A helical surface that mixes charged side chains with hydrophobic ones poses a chemical problem: a binder has to cover the oily patches without stranding a charge away from water. Here that surface belongs to the septation ring formation regulator EzrA from Canibacter oris, and the binder is a nanobody. All structures and binding outcomes below are computed, not measured.

Target sequence: MEKLNEFLQEYDNEALSAELQELQERYTDLRRIERDTVKYSASKRMLSQIRAELDTVAASLQRIERELALRERQAVLV

Starting nanobody: QVQLVEYGGGSVQAGGYLRLSCVASGSLSRFSILGWYRQAPGKERELVASILSGGTTFYADSVKGRFTISRDNAKNTVYLQMNSLKPEDTAVYYCAALPRGDIGLTYWGQGTQVTVSS

Co-folded model of the target and the binder:
Amino acid sequence: MEKLNEFLQEYDNEALSAELQELQERYTDLRRIERDTVKYSASKRMLSQIRAELDTVAASLQRIERELALRERQAVLV
Amino acid sequence: QVQLVEYGGGSVQAGGYLRLSCVASGSLSRFSILGWYRQAPGKERELVASILSGGTTFYADSVKGRFTISRDNAKNTVYLQMNSLKPEDTAVYYCAALPRGDIGLTYWGQGTQVTVSS
């Protein structure tokens, strides 16, 4: 879902940092279950679902990291 | 350390149902991933279903639509509801848990036998 992009400008830095931490944990969990799916399952559909979710979370992480970096640069220039 | 104990296995006819429980010796909040795996005689252990701390679930194709994984944190229990059972579901079923912050470490239960006769 692209809802995060639409609301980034309305979130303060503390809220964005908390969401970043939640997404990082989710990414780590998805990587763990991806590994187990490869090790313990022959289901390509399950693996594809996990990998699609990994891509979604990675994109959200990048957007939040970029927004926080931009805010930090703007604060320094003041 | 953490102990996991599976309950609810048994024998049923094809088309039947069973509900498995896995009780943890500590709080389920310590685990980021909970799952059910199974191993049939002469086959390798396979992942059946998993539930992440945020509630997202994944299912093997062979059980999707028939099995449901869920958790009850107050009871430190994870469940597997198994409906429309088939003979090919016959296996030892194992509960597994991956703690928060641990890399690569999986805690396993001792397993419970599920037998589905045609």

Numbering runs sequentially along each chain, not by an antibody convention. The nanobody's loops, CDR1, CDR2 and CDR3, meet the target's helices, while its framework gathers around target Tyr40. Each step mutates the best design so far.

Q: Is predicted binding worse or better with Phe58→Trp + Thr106→Trp?

A: Far worse. Binder Phe58, in CDR2, rests against target Leu30, Met46, Gln49 and Ile50, while Thr106, in CDR3, has no lasting contact. The variant cannot be placed reliably on the target. Added bulk may be responsible, but this step cannot separate the mutations. Both are dropped.

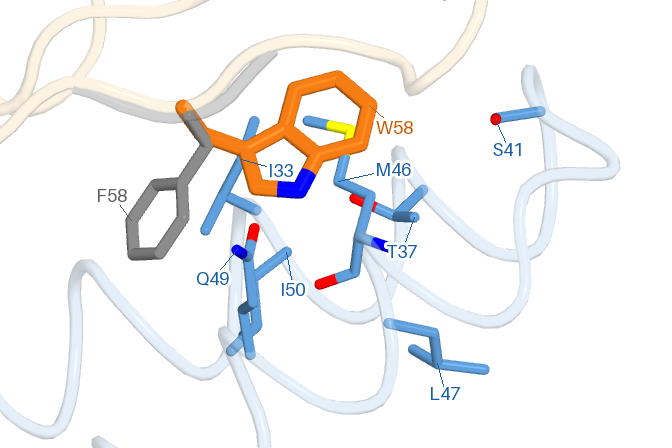
Phe58→Trp overlaid on the earlier pose, with the old side chain gray, the new one orange and target residues, including Met46, Gln49 and Ile50, blue. The close-ups each come from a single predicted structure, whose polar contacts are dashed; the discussion ignores those that don't recur across predictions.

Q: Gain, loss or no change in predicted binding from Phe58→Leu?

A: A large loss. Leucine is still hydrophobic, yet no dependable binding arrangement emerges. It probably cannot cover the patch around target Leu30, Met46 and Ile50 as a flat ring does. Phe58 stays.

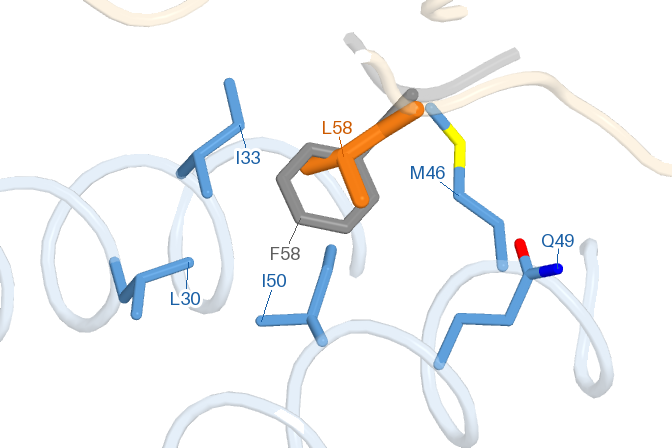
Phe58→Leu beside target Leu30, Ile33, Met46, Gln49 and Ile50.

Q: Does Phe58→Trp alone make a better or a worse predicted binder?

A: A far worse one, again with an uncertain placement, so this mutation does harm even without Thr106→Trp. Tryptophan remains aromatic, but its fused rings may be too large for the space that phenylalanine occupies. It is discarded.

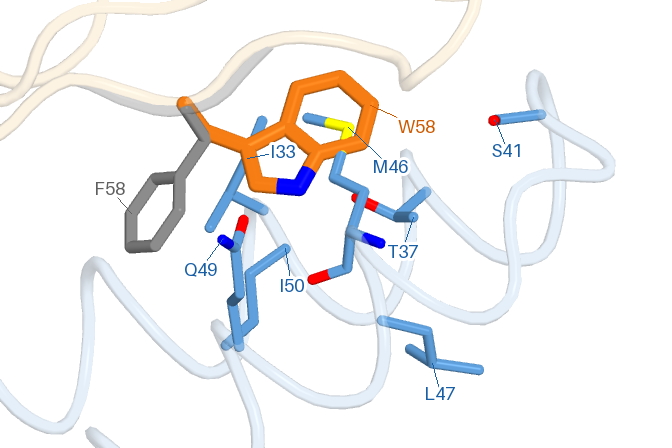
Phe58→Trp overlaid on the earlier pose, near target Thr37, Met46, Gln49 and Ile50.

Q: Is modelled binding worse or better with Pro99→Val?

A: Better. In CDR3, Pro99 makes a backbone hydrogen bond to target Arg32, whereas valine only grazes that residue. The contacts do not explain the gain, though removing proline's ring may let the loop settle more comfortably. Val99 is carried forward.

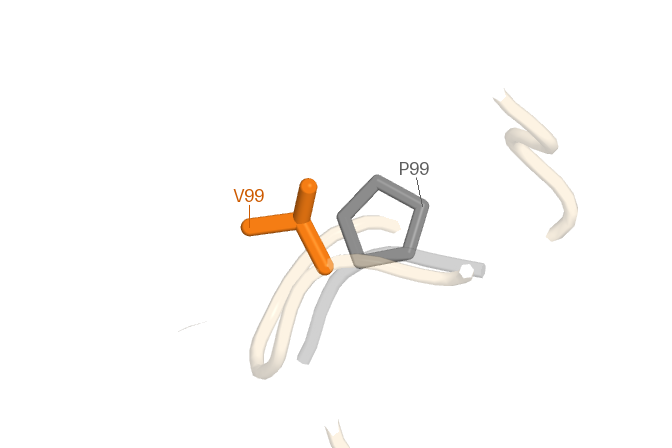
Pro99→Val, with no target residue close enough to be drawn.

Q: Is a gain, a loss or no change expected from Leu52→Arg?

A: A large loss. Binder Leu52, in CDR2, lies against target Asp29 and Leu30, and with arginine no convincing complex forms. Although the aspartate could offer a salt bridge, a long, charged side chain seems a poor replacement for compact packing against a leucine. Leu52 stays.

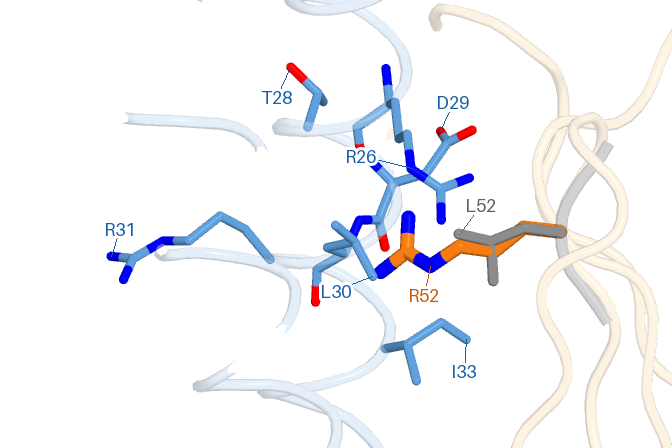
Leu52→Arg overlaid on the earlier pose, near target Arg26, Asp29 and Leu30.

Q: Would you expect Arg100→His to make a better or a worse binder?

A: A far worse one, by prediction. Arg100, in CDR3, forms a salt bridge with target Glu25, and the histidine variant has no trustworthy placement. Histidine is shorter and mostly uncharged, but that does not establish the missing bridge as the cause; its ring might itself suit the loop badly. Arg100 stays.

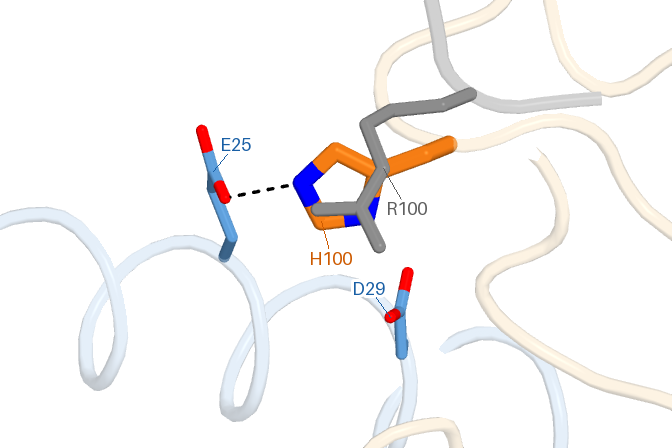
Arg100→His beside target Glu25 and Asp29.

Q: Is computed binding worse or better with Ser53→Thr?

A: Worse. Ser53, in CDR2, brushes target Asp29, while threonine keeps no regular contact. The extra methyl group may disturb the loop, though so faint a contact explains little. Serine is retained.

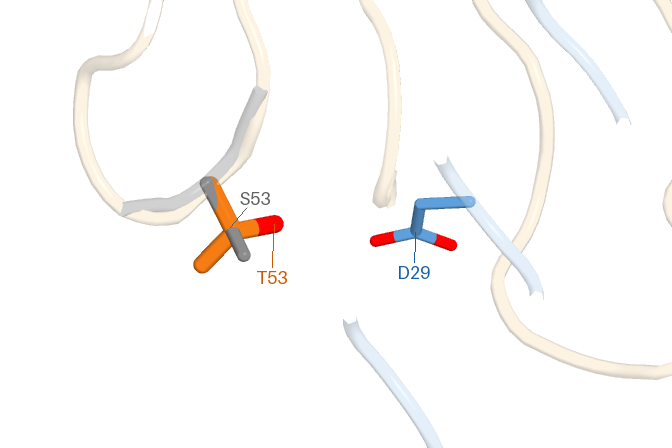
Ser53→Thr near target Asp29.

Q: Gain, loss or no change in modelled binding from Ile33→Tyr + Val99→Leu?

A: A large loss. Binder Ile33, in CDR1, nestles against target Asp29, Arg32 and Ile33, while binder Val99 only skims Arg32. After the mutations, the nanobody's position is uncertain. Crowding by tyrosine is plausible, but leucine may contribute too. Neither is kept.

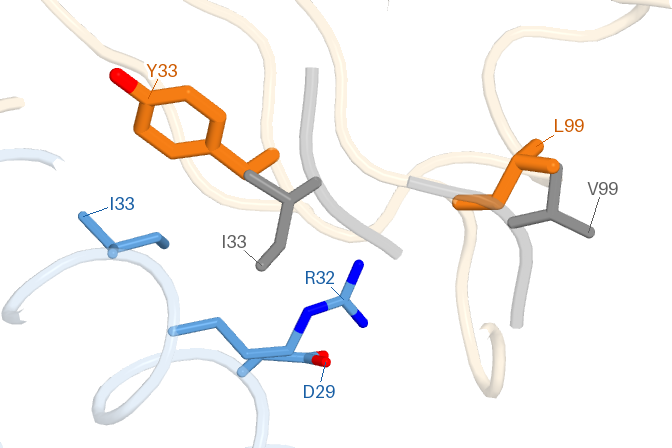
Ile33→Tyr + Val99→Leu beside target Asp29, Arg32 and Ile33.

Q: Does Ile33→Val + Leu98→Thr make a better or a worse predicted binder?

A: Neither; it stays comparable. Valine still meets target Asp29, Arg32 and Ile33, and threonine, in CDR3, leans on target Arg32 as leucine does. The smaller, branched side chains apparently preserve enough packing. The best design so far is unchanged.

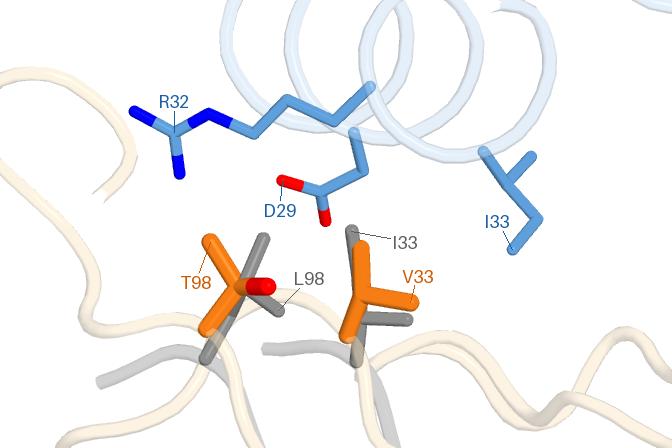
Ile33→Val + Leu98→Thr beside target Asp29, Arg32 and Ile33.

Q: Is predicted binding worse or better with Phe58→His?

A: Far worse. Packing against target Leu30, Met46, Gln49 and Ile50 gives way to a poorly defined complex. Histidine offers a flat ring, but a smaller, polar one. Together with leucine and tryptophan, it suggests that this patch selects for size, shape and hydrophobicity at once. Phe58 stays.

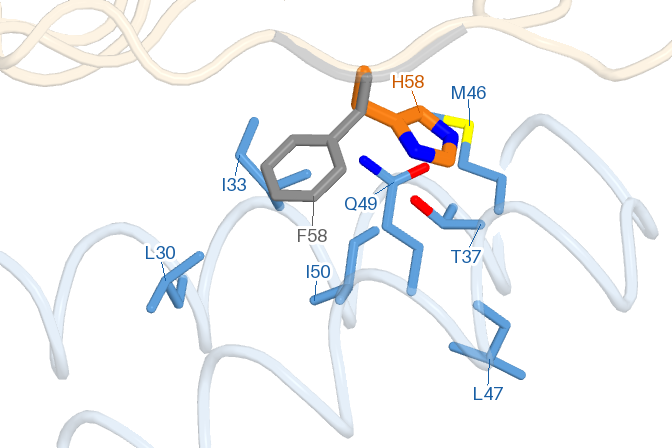
Phe58→His overlaid on the earlier pose, near target Leu30, Met46, Gln49 and Ile50.

Q: Gain, loss or no change in computed binding from Ile103→Ser?

A: Gain. Neither residue holds a consistent contact with the target at this CDR3 position, so contacts offer no explanation. A small polar residue may suit the loop's shape or its exposure to water. Ser103 joins Val99 in the best design so far.

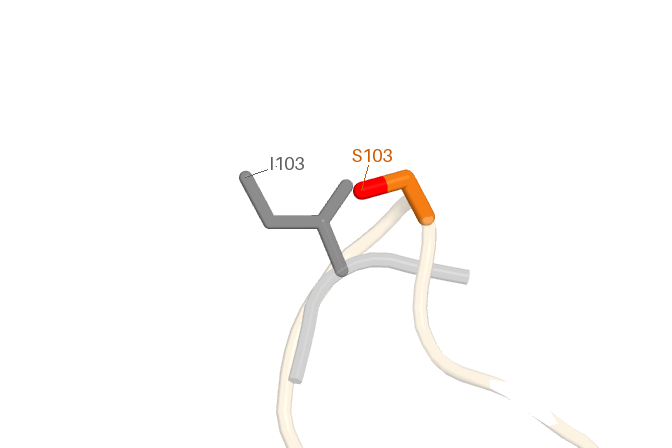
Ile103→Ser, with no target residue near enough to be drawn.

Q: Is the binder predicted to be better or worse after Ile33→Glu + Ser53→Thr?

A: Far worse. Binder Ile33 sits against target Asp29, Arg32 and Ile33, and binder Ser53 lightly touches Asp29; the variant finds no reliable seat. Glutamate may repel the aspartate and weaken hydrophobic packing, but Ser53→Thr is already unfavorable alone, so the blame may be shared. Both are dropped.

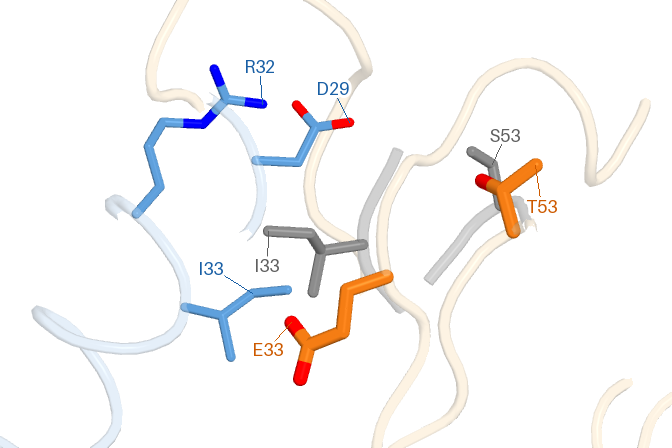
Ile33→Glu + Ser53→Thr beside target Asp29, Arg32 and Ile33.

Q: Is modelled binding worse or better with Arg100→Gly?

A: Neither; about the same. Arg100 now forms salt bridges with target Glu25 and Asp29, and glycine trades them for a glancing touch on target Arg32. Elsewhere, binder Asp61 gains a salt bridge with target Arg45, and binder Ile33 loses its packing against target Ile33. The bridges from Arg100 therefore look dispensable, and histidine's trouble probably goes beyond lost charge. Glycine is not adopted.

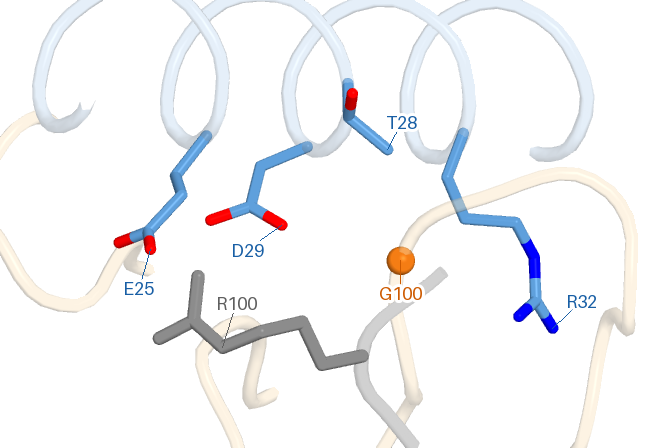
Arg100→Gly beside target Glu25, Thr28, Asp29 and Arg32.

Q: Gain, loss or no change in predicted binding from Phe58→Leu, now alongside Val99 and Ser103?

A: A large loss again. Without the ring against target Leu30, Met46, Gln49 and Ile50, the complex is ill defined. The CDR3 improvements apparently cannot compensate, and Phe58 remains.

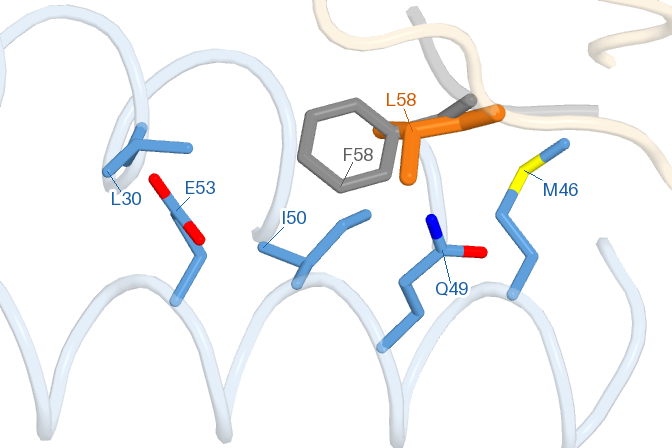
Phe58→Leu beside target Leu30, Met46, Gln49, Ile50 and Glu53.

Q: Does Leu98→Lys + Gly104→Asp make a better or a worse predicted binder?

A: A better one. Lys98 keeps leucine's packing against target Arg32 and adds a salt bridge with target Asp36, as suits a hydrocarbon stem with a charged tip. Binder Gly104 hydrogen-bonds to Arg32 through its backbone, whereas Asp104 has no persistent contact. Target Arg32 also loses a hydrogen bond with binder Thr106 and gains bonds with binder Ser32 and the Ser103 backbone, while binder Leu47 comes to rest against target Asp36. The salt bridge is a plausible cause, but neither mutation is tested alone. Both are carried forward.

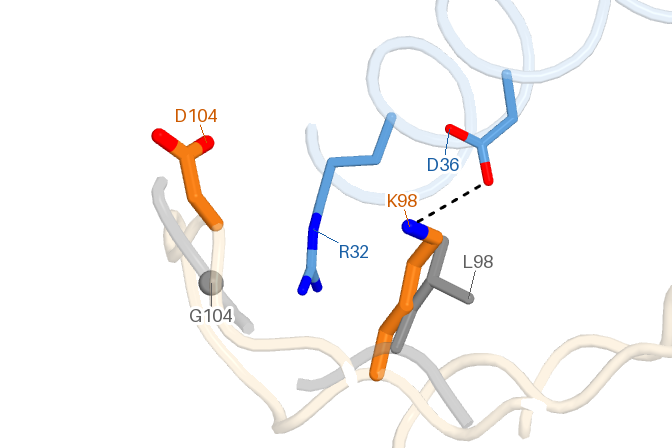
Leu98→Lys + Gly104→Asp beside target Arg32 and Asp36.

Q: Is computed binding worse or better with Ser32→Asn + Ile33→Arg?

A: Far worse. Binder Ser32 hydrogen-bonds to target Asp29 and Arg32, and binder Ile33 presses against both and against target Ile33. The variant has no credible bound position. Arginine may crowd or repel target Arg32, and asparagine may misalign the hydrogen bonds; their effects cannot be separated. Neither is kept.

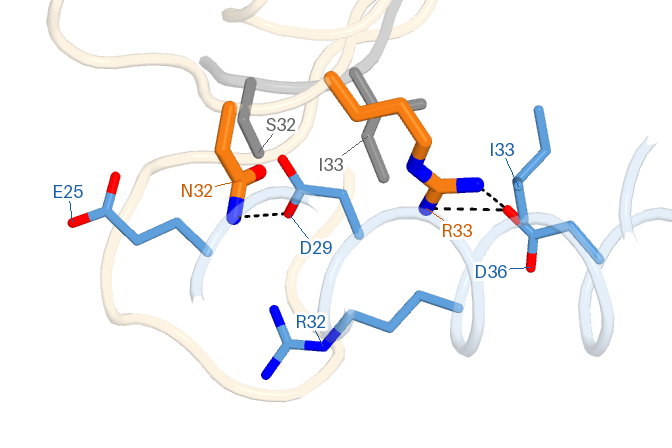
Ser32→Asn + Ile33→Arg near target Asp29, Arg32, Ile33 and Asp36.

The best design overall carries Leu98→Lys + Pro99→Val + Ile103→Ser + Gly104→Asp, all in CDR3. Its predicted binding is far better than the starting nanobody's, with moderate confidence in the modelled interface.

Final sequence: QVQLVEYGGGSVQAGGYLRLSCVASGSLSRFSILGWYRQAPGKERELVASILSGGTTFYADSVKGRFTISRDNAKNTVYLQMNSLKPEDTAVYYCAAKVRGDSDLTYWGQGTQVTVSS

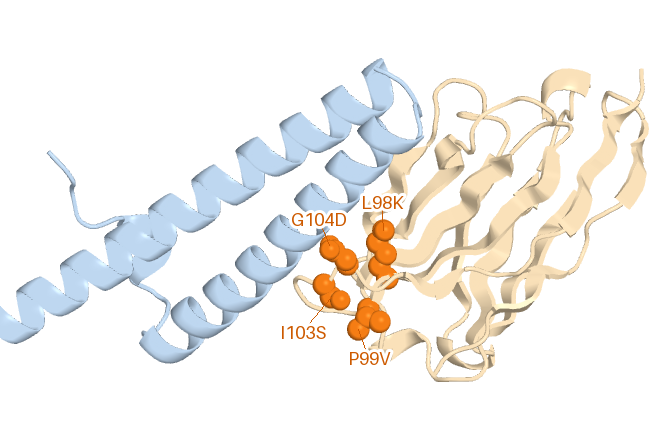
The final complex, with the target pale blue, the binder pale orange and the mutated side chains as orange spheres.

For this target, the predictions favor preserving the hydrophobic contacts of CDR1 and CDR2. That means phenylalanine at binder position 58 against target Leu30, Met46 and Ile50, leucine at 52 against target Leu30, and a branched aliphatic residue at 33, either isoleucine or perhaps valine. Binder Tyr37, Arg45, Leu47 and Trp108 surround target Tyr40, though no mutation tests them.

CDR3, which gathers around target Arg32, has more room for change. The predictions favor valine at 99, serine at 103, and lysine at 98 facing target Asp36, accompanied by aspartate at 104. Position 100 accepts arginine or glycine. They disfavor leucine, tryptophan or histidine at 58, arginine at 52, threonine at 53 and histidine at 100, and, on the evidence of paired mutations only, bulky or charged side chains at binder position 33.